# Designing a nanobody against an Algoriphagus Schlafen protein

The target is the Schlafen AlbA-2 domain-containing protein from Algoriphagus.

Target sequence: MYSEKIIQEFVNKLIKEKEGKCLDFKQKITSKSKIAKTISALANTEGGYLVIGISDQKKIIGIDPDEEAFMIESANEEYCTPKASIYMEEVKFLDKVESENPVLIEKTILLVKIEKSILEKIYCKQPNGELKAFHRVNDKTLAY

Starting nanobody, numbered sequentially along the chain: EVQLVESGGGLVQAGGSLRLSCVASGITFRDKENAWYRQPPGNERDWVATIDDEEIYYADSVKGRFTVSRDNAKNTLYLQMNSLEPEDTATYYCWDDYRSIWGQGTLVTVSS

All structures and binding outcomes here are predicted from computer models of the complex, not measured.

## CDR3 and the target's Lys32 and Met71

Once Y98D is introduced, the predicted interaction weakens relative to the starting design, our baseline until a variant improves on it. The binder's Tyr98, in CDR3, hydrogen-bonds to the target's Glu67 and rests against Met71. Aspartate would remove the ring and bring negative charge toward that glutamate, which may be why the variant has no reliable docking position.

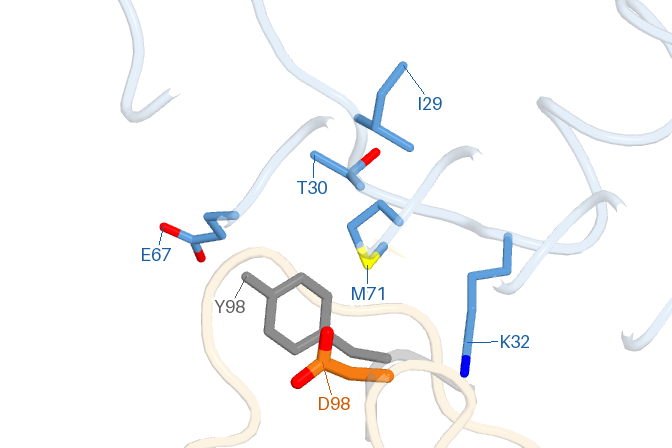
Y98D beside the target's Glu67 and Met71, with the old side chain gray, the new one orange and target residues blue. Throughout, dashed lines are the polar contacts of just the one model drawn; a bond that most other predictions lack is treated as absent in the text.

D97L makes the binder much less sticky in the model. Its Asp97 lies against the target's Lys32 and hydrogen-bonds to that residue's backbone and to Tyr79. Leucine's side chain cannot form such bonds, a likely reason the binder finds no convincing placement.

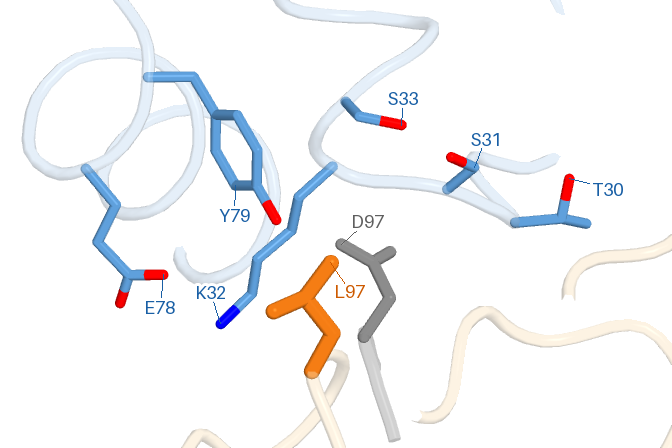
D97L with the target's Lys32, Ser33 and Tyr79.

The complex bearing D97G+Y98S is likely looser than the baseline. Glycine removes the carboxylate that reaches the target's Lys32 and Tyr79, while serine removes the ring against Met71. The model settles on no clear arrangement, and either loss could be responsible.

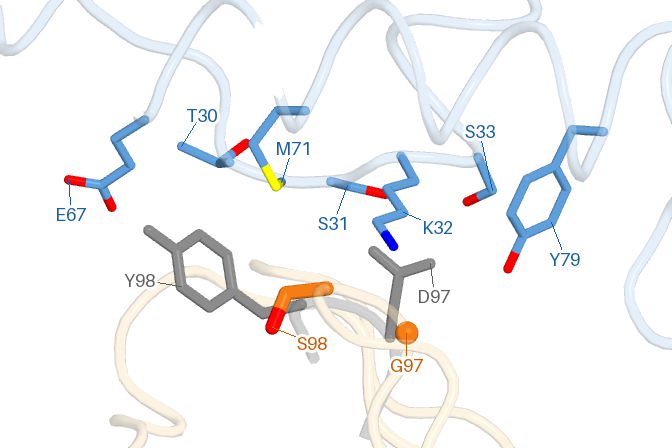
D97G+Y98S with the target's Lys32, Glu67, Met71 and Tyr79.

With D97S+R99Q, predicted binding weakens and the docking is again uncertain. The binder's Arg99 has no consistent contact to lose, so suspicion falls on position 97, where serine is shorter than aspartate and uncharged. The changes are not tested separately, however.

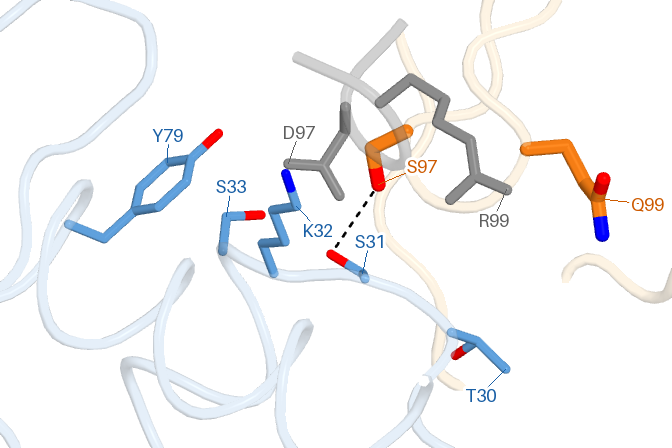
D97S+R99Q near the target's Lys32 and Tyr79.

D53P+Y98W renders the binder stickier in the model, and this variant becomes the baseline. In CDR2, Pro53 nestles against the target's Thr30, where Asp53 had no lasting contact. Trp98 gives up tyrosine's hydrogen bond to the target's Glu67, but lies across Glu67, Phe70 and Met71 and hydrogen-bonds through its backbone to Lys32.

CDR1 also engages: the binder's Asp31 gains a salt bridge to the target's Lys28, though it sits near the like-charged Glu67, and the binder's Lys32 hydrogen-bonds to the backbone of the target's Ile29. The broader interface plausibly explains the gain, which cannot be assigned to either change alone.

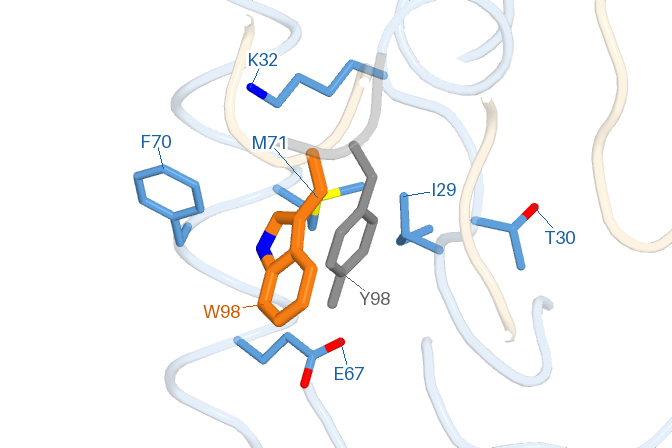
Y98W with the target's Lys32, Glu67, Phe70 and Met71.

## The target's Lys28 to Lys34 and the loops facing it

The complex with D31P is likely looser than the baseline. The binder's Asp31 pairs with the target's Lys28, whereas proline only grazes Thr30. The binder's Arg30 picks up a salt bridge to the target's Glu67, and its Lys32 leans on the same residue, but these apparently do not make up for the lost pairing.

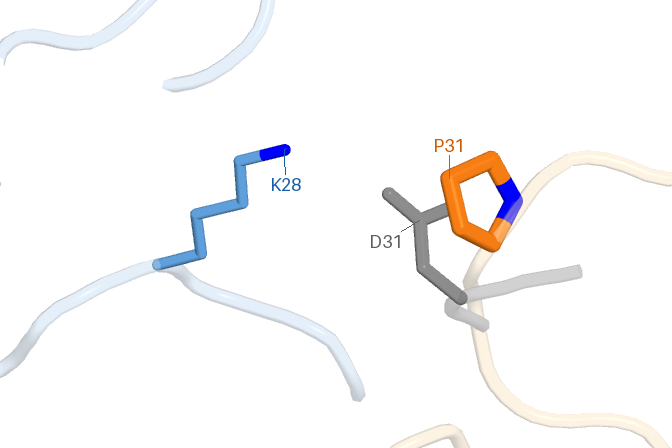
D31P beside the target's Lys28.

After K32Y, the predicted interaction stays about the same, so the baseline keeps its lysine. The binder's Lys32 forms a salt bridge with the target's Glu67, hydrogen-bonds to the Ile29 backbone and lies along Thr30 and Met71, at the price of being near the positive Lys28. Tyrosine loses those polar bonds but rests against Lys28, Thr30 and Met71.

Elsewhere, the binder's Trp98 trades contact with the target's Phe70 for a hydrogen bond to Glu67, and its Asp31 no longer crowds Glu67. Gains and losses seem to cancel.

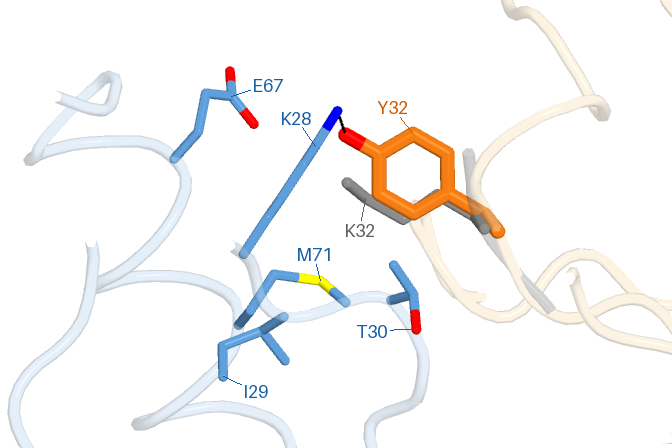
K32Y among the target's Lys28, Ile29, Thr30, Glu67 and Met71.

E55Y leaves the binder far less sticky in the model, with no dependable placement. Glu55, in CDR2, only brushes the target's Lys34, so direct contacts do not explain so large a drop. Its negative charge may matter near that lysine even without a close bond.

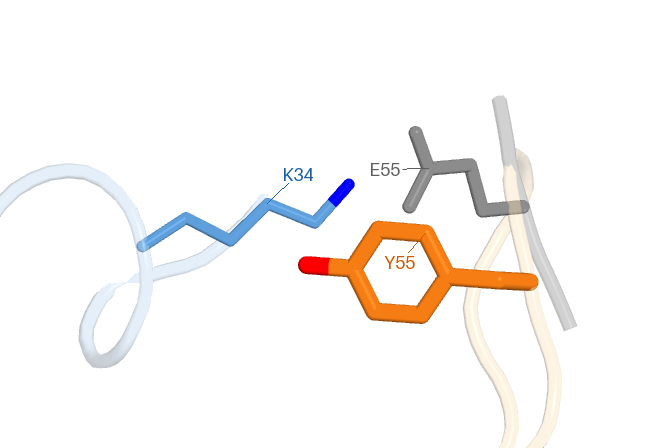
E55Y beside the target's Lys34.

The complex carrying D97Y is likely much looser than the baseline. Back in CDR3, Asp97 sits against the target's Lys32 and shares hydrogen bonds with it, and the tyrosine variant cannot be docked with confidence. As with leucine, a bulky, uncharged side chain seems a poor match for this polar spot.

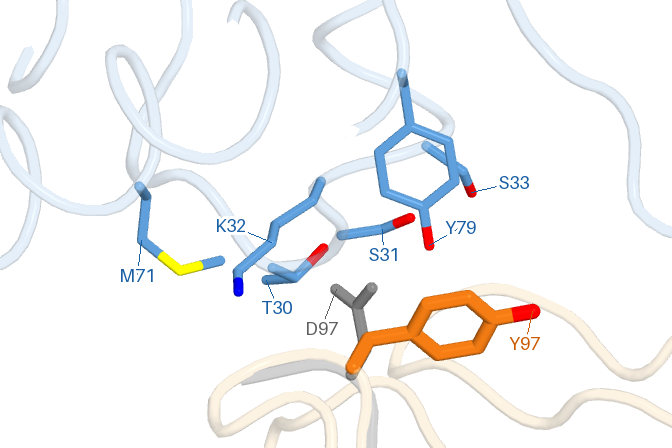
D97Y laid onto the earlier design's pose, with the target's Ser31, Lys32, Ser33 and Tyr79.

Once D31T+K32Y is introduced, predicted binding weakens. The binder's Tyr32 keeps contact with the target's Thr30 and Met71 and hydrogen-bonds to Lys28 and Glu67. Thr31 touches the target's Lys28 but cannot form aspartate's salt bridge. Since K32Y alone makes little difference on this baseline, position 31 is the likelier cause.

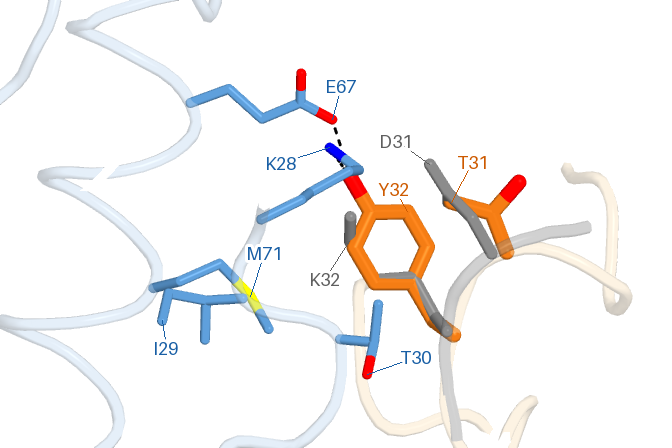
D31T+K32Y with the target's Lys28, Thr30, Glu67 and Met71.

D31F also makes the modelled binder less sticky. Phenylalanine gives up the salt bridge to the target's Lys28 and only skims Thr30. Proline, threonine and phenylalanine differ widely in shape, which suggests that the missing charge is their common problem.

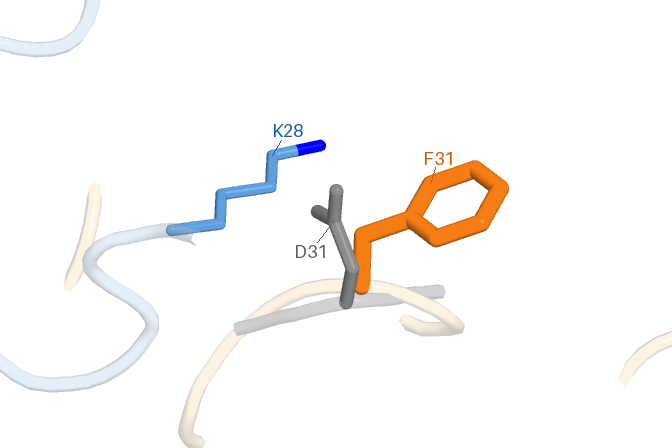
D31F beside the target's Lys28.

The complex bearing I56T+D97E is likely tighter, and it becomes the baseline. Position 56, in CDR2, makes no regular contact as either isoleucine or threonine. Glu97 keeps aspartate's interactions with the target's Lys32, adds contact with Ser31 and Tyr79, and hydrogen-bonds to Tyr79 and the Ser33 backbone. An extra methylene may let the same carboxylate reach more partners, although an indirect contribution from I56T cannot be excluded.

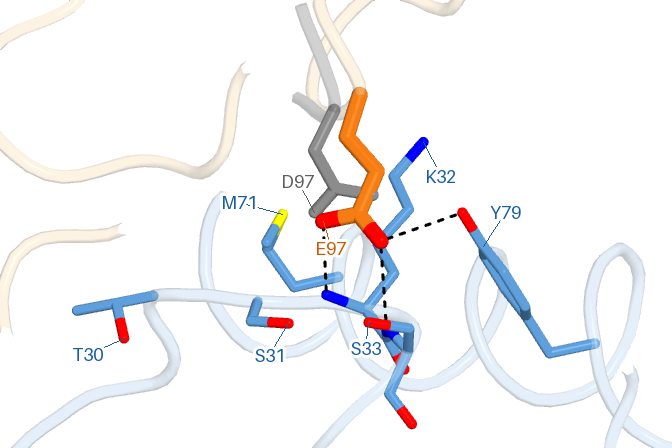
D97E with the target's Ser31, Lys32, Ser33 and Tyr79.

With E33R+E55R, the predicted interaction weakens sharply and no trustworthy docking emerges. The binder's Glu33, in CDR1, hydrogen-bonds to the target's Ser31 and Ser33 and pairs backbone to backbone with Thr30. In this baseline, the binder's Glu55 forms a salt bridge with the target's Lys34. Reversing both charges beside a lysine-rich stretch probably brings repulsion, though each change's share is unknown.

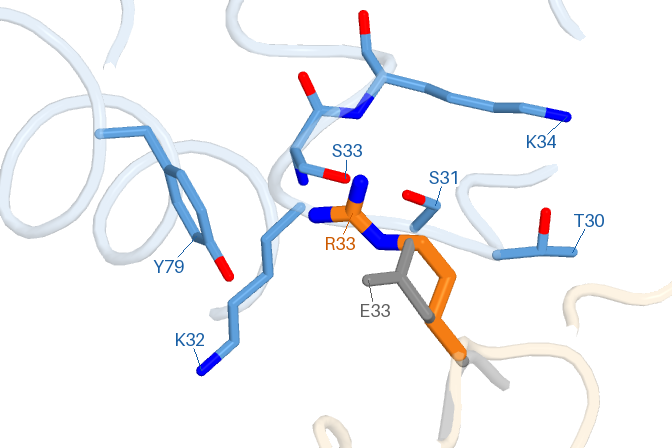
E33R laid onto the earlier design's pose, with the target's Thr30, Ser31, Ser33 and Lys34.

D31G+K32Y renders the binder far less sticky in the model. Gly31 loses the salt bridge to the target's Lys28, and Tyr32 makes only glancing contact with Lys28, Thr30 and Glu67, in place of lysine's salt bridge and snug fit. Tyrosine was tolerated next to Asp31 in the previous baseline, so a flexible glycine may leave the loop less able to position the ring.

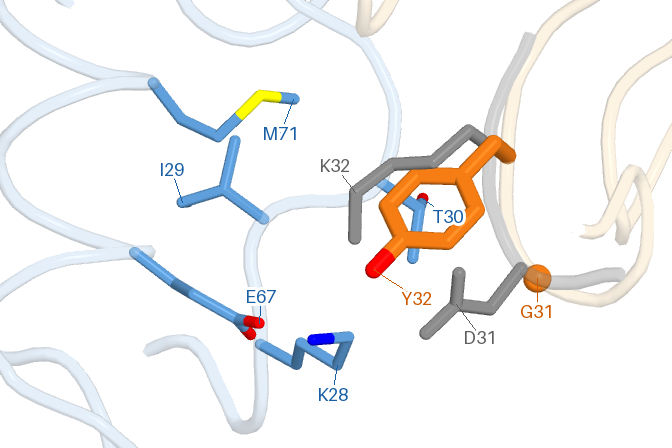
D31G+K32Y with the target's Lys28, Thr30 and Glu67.

## Around the target's Glu67 and Glu78

The complex with W98Y is likely tighter, and this return to the original residue becomes the baseline. Like tryptophan, the binder's Tyr98 lies against the target's Glu67, Phe70 and Met71 and hydrogen-bonds through its backbone to Lys32. These unchanged contacts do not explain the gain, but the result suggests the larger ring is unnecessary once Pro53, Thr56 and Glu97 are in place.

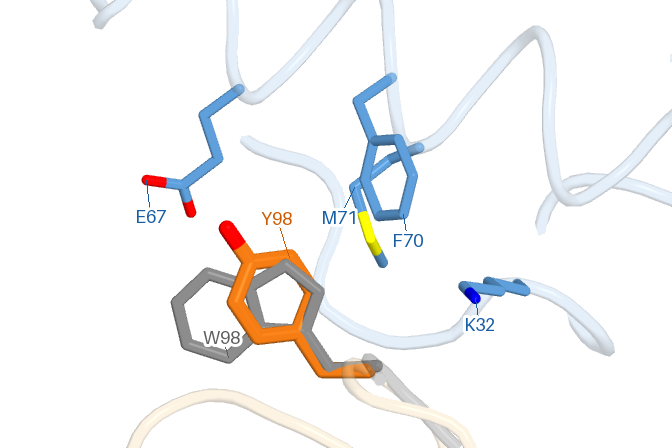
W98Y with the target's Lys32, Glu67, Phe70 and Met71.

Once D31K+K32H is introduced, predicted binding weakens. The binder's Lys31 cannot pair with the target's Lys28 and barely reaches Thr30 and Glu67. His32 stays against the target's Thr30 and Met71, but swaps the Glu67 salt bridge for a hydrogen bond and loses the bond to Ile29. Both changes remove a charge pair, so both may contribute.

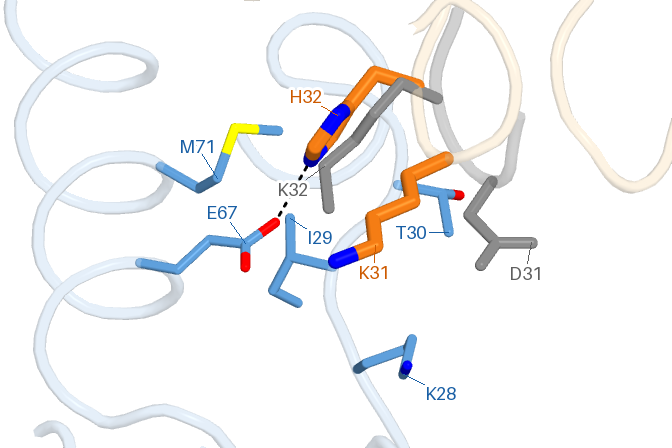
D31K+K32H with the target's Lys28, Ile29, Thr30, Glu67 and Met71.

Y57W+S100R makes the binder less sticky in the model. Trp57 in CDR2 presses against the target's Lys34, and Arg100 in CDR3 forms a salt bridge with Glu78, where the old residues made only faint contact. Meanwhile, the binder's Glu97 loses touch with the target's Ser31, and its Tyr98 loses the backbone hydrogen bond to Lys32. The larger side chains may gain their contacts by unseating CDR3.

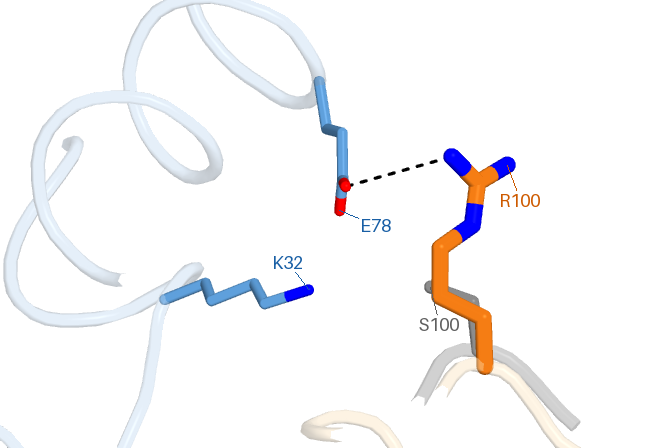
S100R with the target's Lys32 and Glu78.

The complex bearing K32H is likely much looser than the baseline. Histidine hydrogen-bonds to the target's Glu67 and touches Met71, but loses lysine's salt bridge, its Ile29 bond and its Thr30 contact, while the binder's Asp31 settles against the target's Lys28. Tyrosine was tolerated without the salt bridge, so charge is probably not the whole story, and histidine may be too short to cover the site. Keeping Thr30 contact could be why D31K+K32H suffers less.

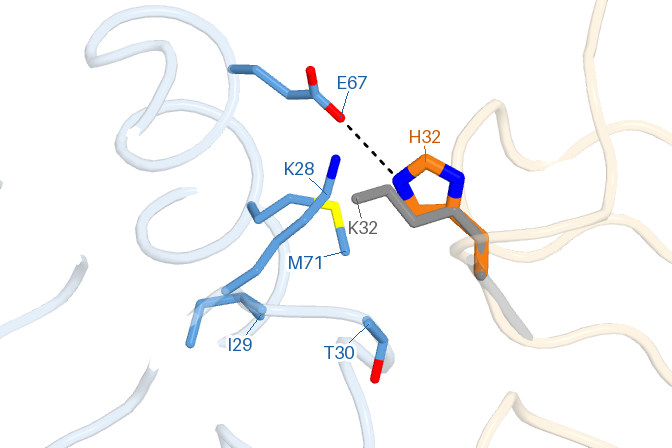
K32H among the target's Lys28, Ile29, Thr30, Glu67 and Met71.

## The whole interface

The best design carries D53P+I56T+D97E, with position 98 back at its original tyrosine. It is predicted to bind far better than the starting nanobody, and its modelled interface is moderately confident.

Final sequence: EVQLVESGGGLVQAGGSLRLSCVASGITFRDKENAWYRQPPGNERDWVATIDPEETYYADSVKGRFTVSRDNAKNTLYLQMNSLEPEDTATYYCWDEYRSIWGQGTLVTVSS

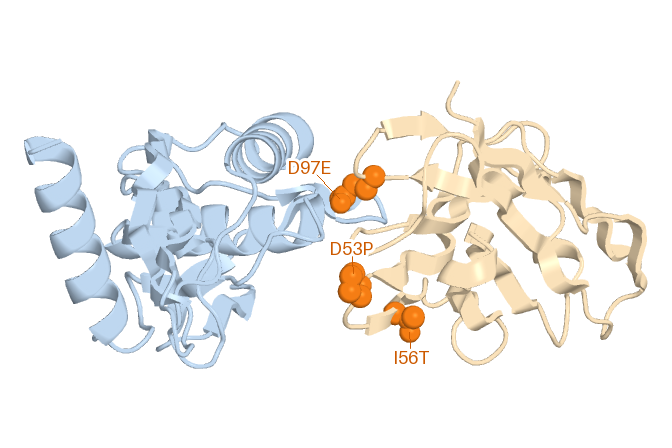
The whole final complex, with the target pale blue, the binder pale orange and side chains that differ from the start shown as orange spheres.

The predictions favor acidic side chains facing the target's Lys28 to Lys34 stretch. The binder's Asp31 pairs with the target's Lys28, its Glu33 bonds to Ser31 and Ser33, and its Asp52, Glu54 and Glu55 gather around Lys34. Binder position 97 calls for a carboxylate to engage the target's backbone at Lys32 and Ser33 along with Tyr79, and glutamate fills that role in the best design.

Around these charges, the models favor close-fitting surfaces. Binder position 98 suits an aromatic ring, preferably tyrosine, over the target's Glu67, Phe70 and Met71. Binder position 32 suits a side chain long enough to span the target's Thr30 and Met71, with lysine also pairing with Glu67 and tyrosine a possible alternative. The binder's Pro53 meets the target's Thr30, and its framework Trp47 rests on Pro127, though neither is tested alone.

The predictions argue against neutralizing or reversing the binder's acids at 31, 33, 55 and 97, removing the ring at 98, placing histidine at 32, or enlarging 57 and 100 together at the expense of CDR3's existing contacts.